# Side-chain swaps in a minibinder against a bacterial plasmid stabilization system protein

Target, a bacterial plasmid stabilization system protein: MTQRYAVLFSCEAEEDLEGLFDHLVECELASAAGDLEEPERALQAIRSAGLFLSHSPFSCRKAGASSFVRELIIPFGAQGYVALFEIVDAATVTIGAVRRQRESDYHR

Starting minibinder, 68 residues: SMLAEFLRAFRGKTFQERLEIFLRLRREYRRAVRRLYPEPGLNEPFIRAMSEFNRAGLAALRRAKEAD

The site was mostly helical, combining hydrophobic target residues (Phe21, Val25, Leu29, Leu36) with acidic ones (Glu14, Glu18, Asp22, Glu37, Glu40). The binder covered it with helices 2 and 3 and their connecting loop. All structures and effects on binding came from prediction rather than measurement, and are best read as plausible estimates. Each step was made from, and compared with, the reference: the best design up to that point.

## 1. L58W/R62K

L58W/R62K was predicted to bind worse than the starting design. In binder helix 3, Leu58 had rested on target Val25 and Leu36, and Arg62 on Leu36. The variant could not be placed reliably. Tryptophan may have been too bulky, although the swaps were not separated.

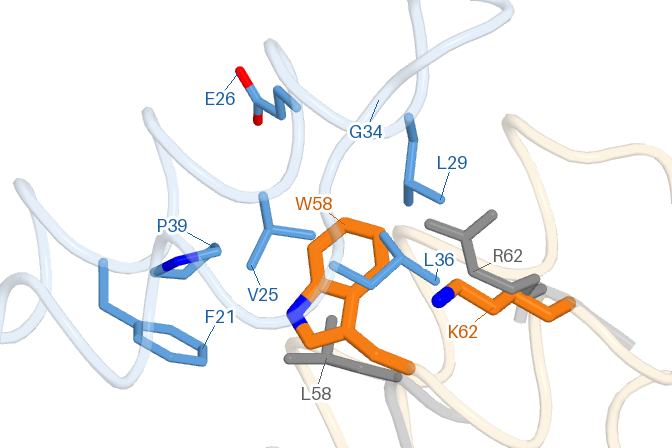
L58W/R62K overlaid on the reference pose near target Val25, Leu29 and Leu36, with old side chains gray, new ones orange and target residues blue. These views use one predicted model apiece and draw its polar contacts as dashes; only those that persist from model to model count as bonds in the text.

## 2. N54I

With N54I, computed binding went down sharply. Binder Asn54, in helix 3, had lain against target Phe21 and hydrogen-bonded to Glu40. No dependable pose emerged with isoleucine, whose branched, nonpolar side chain cannot make that bond and may have left the carboxylate without a partner.

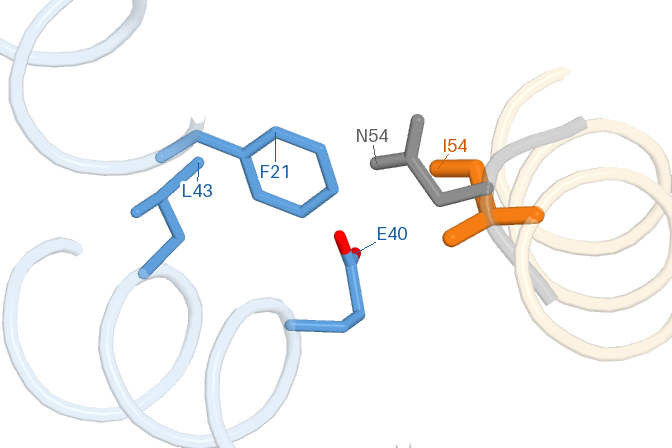
N54I beside target Phe21, Glu40 and Leu43.

## 3. R30T

R30T left predicted affinity about the same, and the reference stood. Arg30, in binder helix 2, had formed a salt bridge with target Glu18, which the shorter threonine hardly reached. The bridge appeared dispensable, perhaps because binder Arg26 also paired with Glu18.

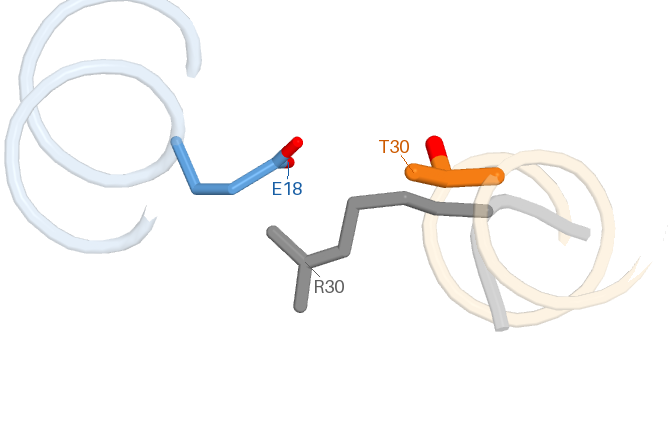
R30T opposite target Glu18.

## 4. N54L/L58F

Predicted affinity was lower for N54L/L58F, and its placement was uncertain. Leucine could not reproduce the hydrogen bond from binder Asn54 to target Glu40, while phenylalanine added bulk where Leu58 had met target Val25 and Leu36. The first explanation agreed with step 2, but either swap could have contributed.

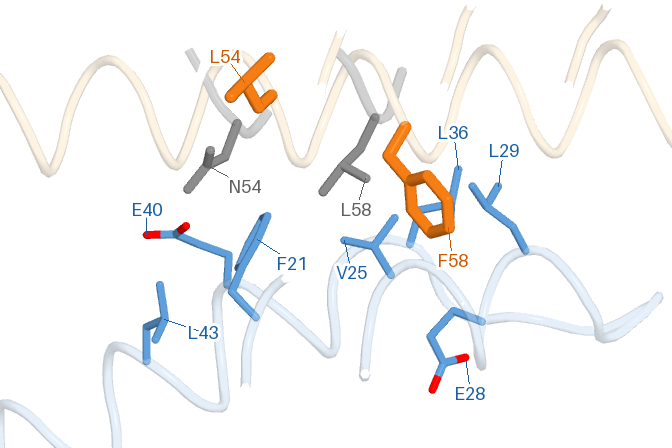
N54L/L58F superimposed on the reference pose, with target Phe21, Val25, Leu36 and Glu40.

## 5. R26H/P40I

R26H/P40I was expected to reduce affinity. Arg26, in binder helix 2, had bridged target Glu18 and Asp22 while leaning on Phe21, and Pro40 in the binder loop had touched target Leu8. The variant found no well-defined pose. Histidine, shorter and mostly neutral, probably could not serve both acids, though the loop swap may also have mattered.

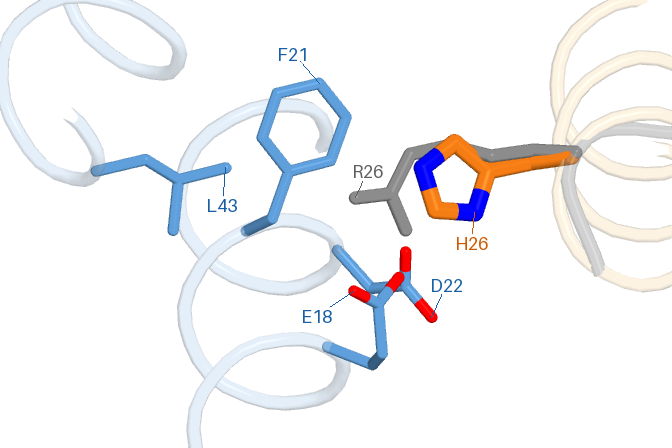
R26H laid onto the reference pose near target Glu18, Phe21 and Asp22.

## 6. F22M/R30K

Computed binding went down with F22M/R30K, and no trustworthy complex was obtained. In binder helix 2, Phe22 had packed against target Phe21, and Arg30 had paired with target Glu18. Since position 30 had tolerated threonine, loss of the aromatic ring was the likelier cause, but it was not tested alone.

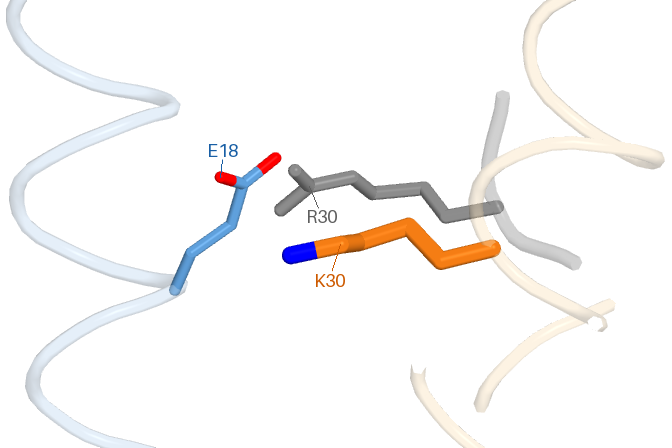
R30K facing target Glu18.

## 7. S51H/R62N

S51H/R62N was predicted to bind about as well as the reference and was not kept. In binder helix 3, the hydrogen bond from Ser51 to target Glu40 gave way to histidine packing, while Asn62 still met target Leu36. Binder Arg26 lost its bridge to target Asp22, and binder Arg30 approached the like-charged target Arg47. The contacts did not explain why these changes cost so little.

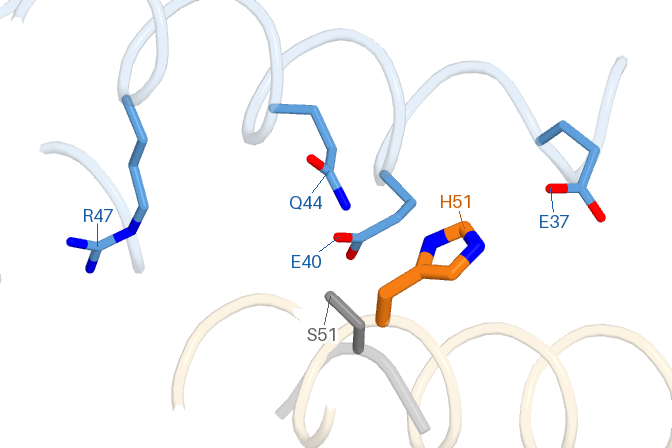
S51H among target Glu37, Glu40, Gln44 and Arg47.

## 8. R26K/R30K

R26K/R30K was predicted to bind worse. Both swaps preserved the positive charge facing target Glu18 and Asp22, yet the binding geometry became uncertain. Charge alone therefore seemed insufficient. At binder position 26, arginine's broad guanidinium group may span two carboxylates better than lysine's single amine.

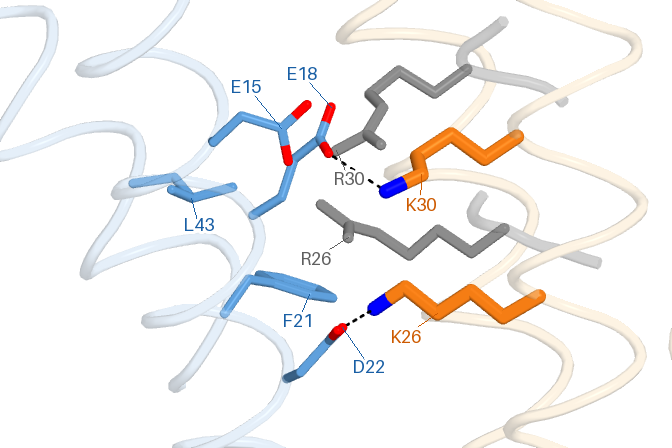
R26K/R30K with target Glu18, Phe21 and Asp22.

## 9. R55P/K65R

For R55P/K65R, predicted affinity was lower. In binder helix 3, Arg55 had paired with target Glu37, and Lys65 had hydrogen-bonded to the backbone of target Leu29. Proline removed a charge and probably disturbed the helix, but without a reliable pose or separate swaps the cause remained open.

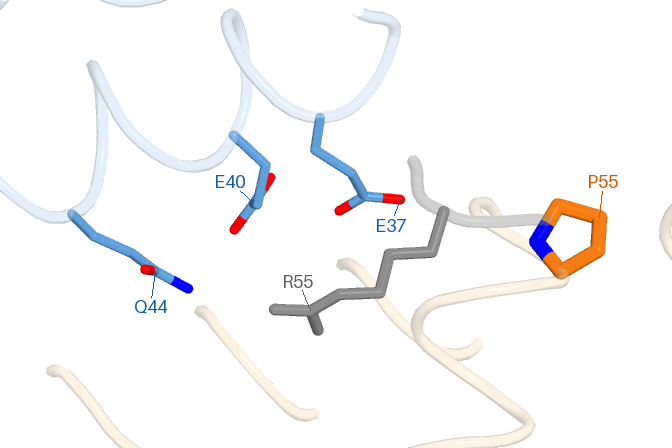
R55P overlaid on the reference pose beside target Glu37, Glu40 and Gln44.

## 10. P40R/R62K

Computed binding went up with P40R/R62K, which became the reference. In the binder loop, Pro40 had touched target Leu8, whereas Arg40 reached target Glu14 and formed a salt bridge. Binder Lys62 maintained the contact with target Leu36, although binder Leu58 lost its own. The added charge pair was a plausible source of the gain, but neither swap was isolated.

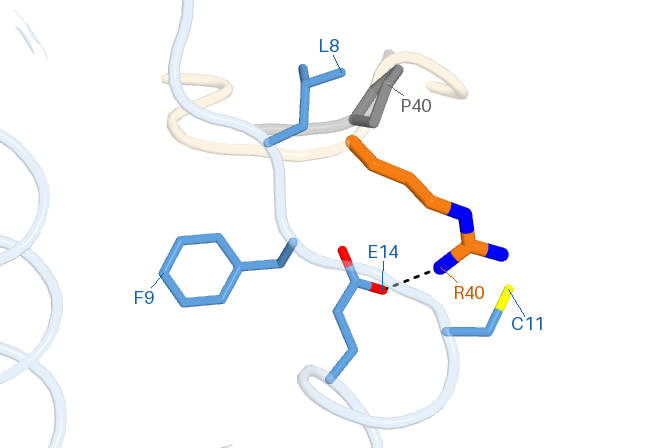
P40R near target Leu8, Phe9, Cys11 and Glu14.

## 11. E52R/N54D

E52R/N54D was expected to reduce affinity relative to the new reference. Binder position 52 made no lasting target contact with either side chain. Asp54 stayed against target Phe21 but put a negative charge beside target Glu40, probably turning a hydrogen bond into repulsion. Binder Arg26 also lost its bridge to target Asp22, and binder Lys65 its bond to the target backbone.

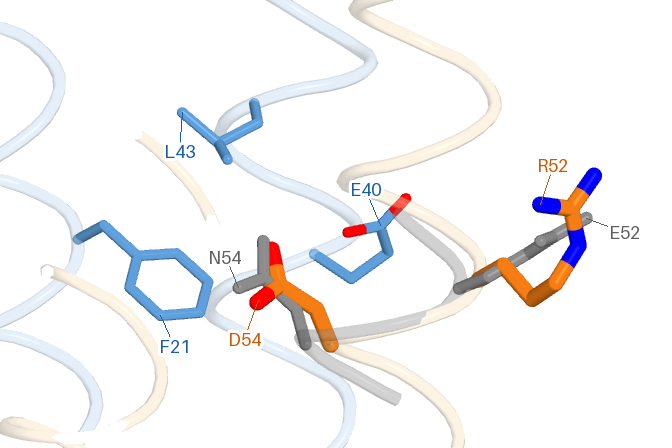
E52R/N54D with target Phe21, Glu40 and Leu43.

## 12. K62I

Computed binding held steady with K62I, so Lys62 stayed. Isoleucine lay against target Leu36 as lysine had, and binder Leu58 regained contact with that residue. Position 62 apparently did not need a positive charge.

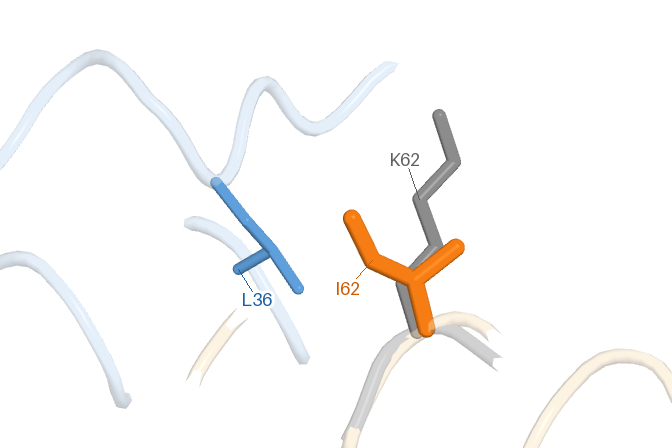
K62I next to target Leu36.

## 13. R40E/R55Q

R40E/R55Q was predicted to bind worse. Glutamate at binder position 40 gave up the bridge to target Glu14 and settled on target Leu8, and binder Arg30 lost its bridge to Glu14 too. Position 55 only grazed the target before and after. Making the binder more negative against an acidic surface was a likely cause, to which both swaps contributed charge.

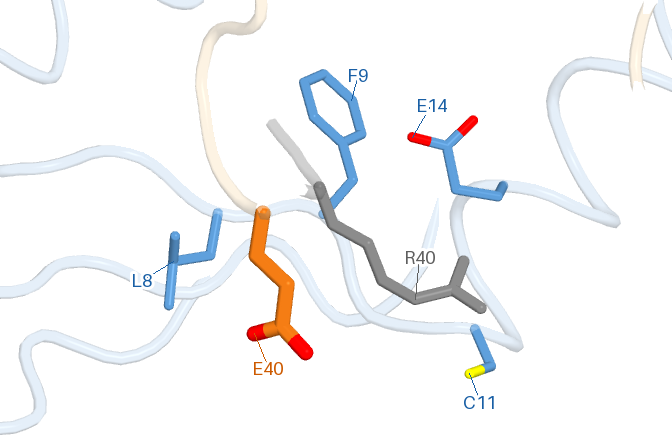
R40E beside target Leu8, Phe9, Cys11 and Glu14.

## 14. F15E

Predicted affinity was much higher with F15E, and the swap was carried forward. In binder helix 2, Glu15 rested on target Leu29 as phenylalanine had. New packing appeared elsewhere: binder Leu19, Phe22 and Leu58 met target Glu26, Val25 and Phe21, respectively, while binder Lys62 drew away from target Leu36. Removing the bulky ring may have let the helices seat more closely. No salt bridge pointed to a role for the new charge.

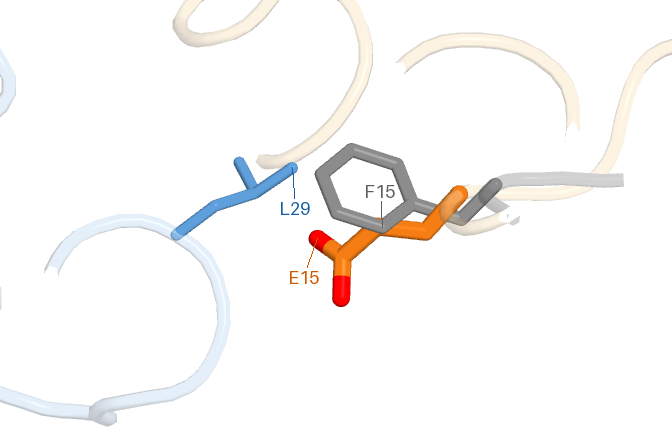
F15E against target Leu29.

## 15. N54S/L58E

N54S/L58E was predicted to bind far worse than the updated reference, and no convincing pose was found. Binder Asn54 and Leu58 had both covered target Phe21, with the former bonded to target Glu40 and the latter touching target Val25. Serine may have been too short for that bond, and glutamate probably suited the hydrophobic patch poorly.

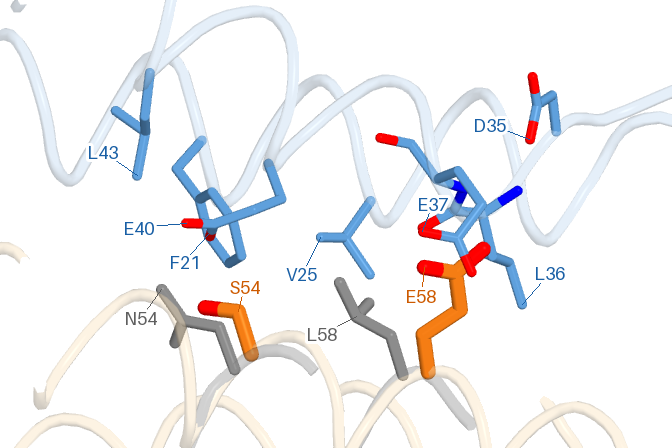
N54S/L58E superimposed on the reference pose near target Phe21, Val25 and Glu40.

## 16. I47Y

I47Y made little difference to predicted affinity and was not adopted. Tyrosine, early in binder helix 3, lay along target Arg47 just as isoleucine had. Binder Arg40 gained a backbone-to-backbone hydrogen bond with target Phe9, while binder Leu42 lost contact with target Arg47, changes that may have offset each other.

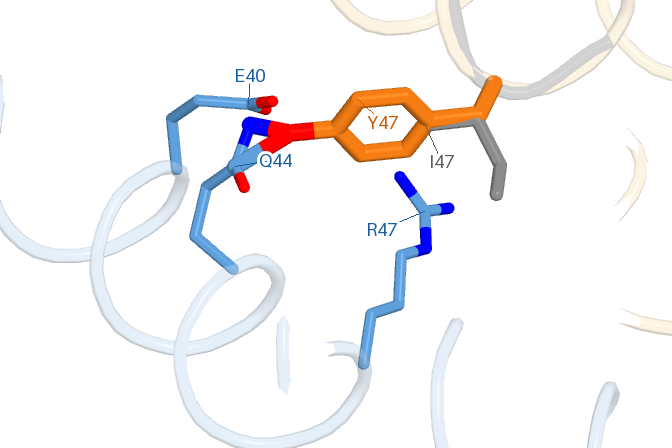
I47Y with target Glu40, Gln44 and Arg47.

## 17. R30V/L42F

With R30V/L42F, computed binding was essentially unchanged, and the reference remained. Binder Val30 touched target Glu18 but lacked arginine's bridges to Glu14 and Glu18. In the binder loop, Phe42 kept leucine's contacts with target Arg47 and Leu51 and added Val7 and Gly50. The backbone bond between binder Arg40 and target Phe9 appeared again. The swaps may have been individually neutral or may have cancelled out.

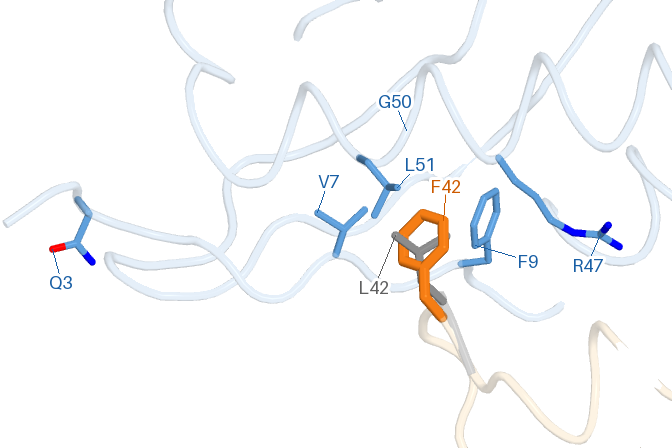
L42F among target Val7, Phe9, Arg47, Gly50 and Leu51.

## 18. I47E/K65Y

I47E/K65Y was expected to reduce affinity greatly. Binder Glu47 formed a salt bridge with target Arg47, but Tyr65 lost lysine's hydrogen bond to the backbone of target Leu29 and found no stable replacement. Binder Arg40 and Leu42 also came away from target Cys11 and Arg47, respectively. Losses at both ends of the interface may have outweighed the new bridge, though neither swap could be singled out.

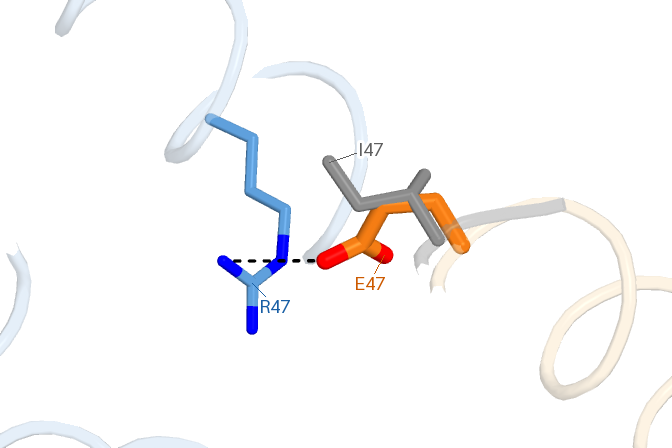
I47E opposite target Arg47.

## 19. G41Y/K62F

Predicted affinity stayed about level with G41Y/K62F, which was not retained. Both binder positions had only brushed the target. Tyr41 now covered target Val7 and Leu8, and Phe62 lay against target Glu28, Leu29 and Gly34 through Leu36. Other packing shifted as well, with binder Leu58 moving from target Phe21 to Pro39, and binder Ser51 lost its hydrogen bond to target Glu40. Gains at the edges may have been paid for in the centre.

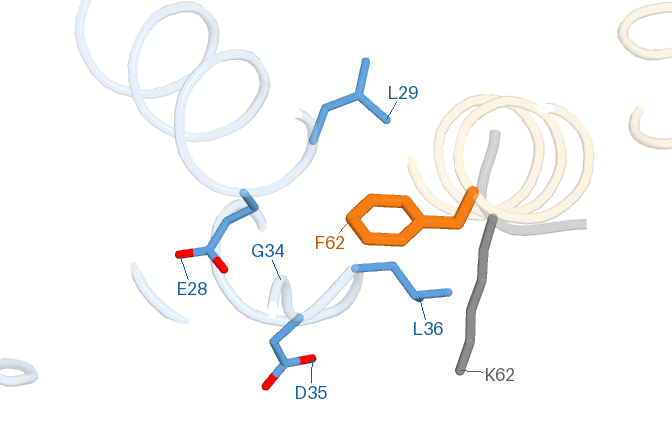
K62F beside target Glu28, Leu29, Gly34, Asp35 and Leu36.

## The final design and what the target favored

The best design was that of step 14, which carried F15E/P40R/R62K. It was predicted to bind far better than the start, with a confidently modelled interface.

Final sequence: SMLAEFLRAFRGKTEQERLEIFLRLRREYRRAVRRLYPERGLNEPFIRAMSEFNRAGLAALKRAKEAD

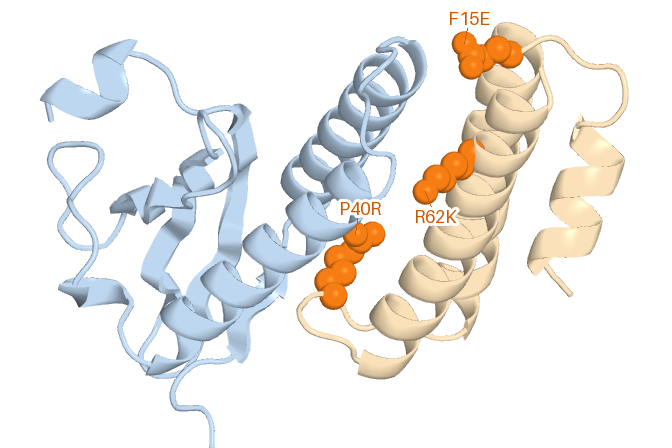
The whole final complex, with the target pale blue, the binder pale orange and the F15E/P40R/R62K side chains as orange spheres.

The predictions favored a binder that covered target Phe21 and Val25 with hydrophobic side chains, here Phe22 and Leu58, and offered a neutral hydrogen-bond donor, Asn54, to target Glu40. Every variant that replaced Asn54 fared worse. At binder position 15, beside target Leu29, glutamate was strongly preferred to phenylalanine.

Toward target Glu14, Glu18 and Asp22, the predictions favored arginine at binder positions 26 and 40, while Lys65 supplied a hydrogen bond to the target backbone at the other end. These preferences, like those at positions 22 and 58, rested on paired swaps. Binder positions 30 and 62 were more permissive, and position 47 accepted tyrosine.

The predictions argued against a nonpolar or acidic residue at binder position 54, an aromatic or acidic one at 58, an acid at 40 and proline within helix 3. Extra aromatic contact at the rim brought no clear rise in computed binding.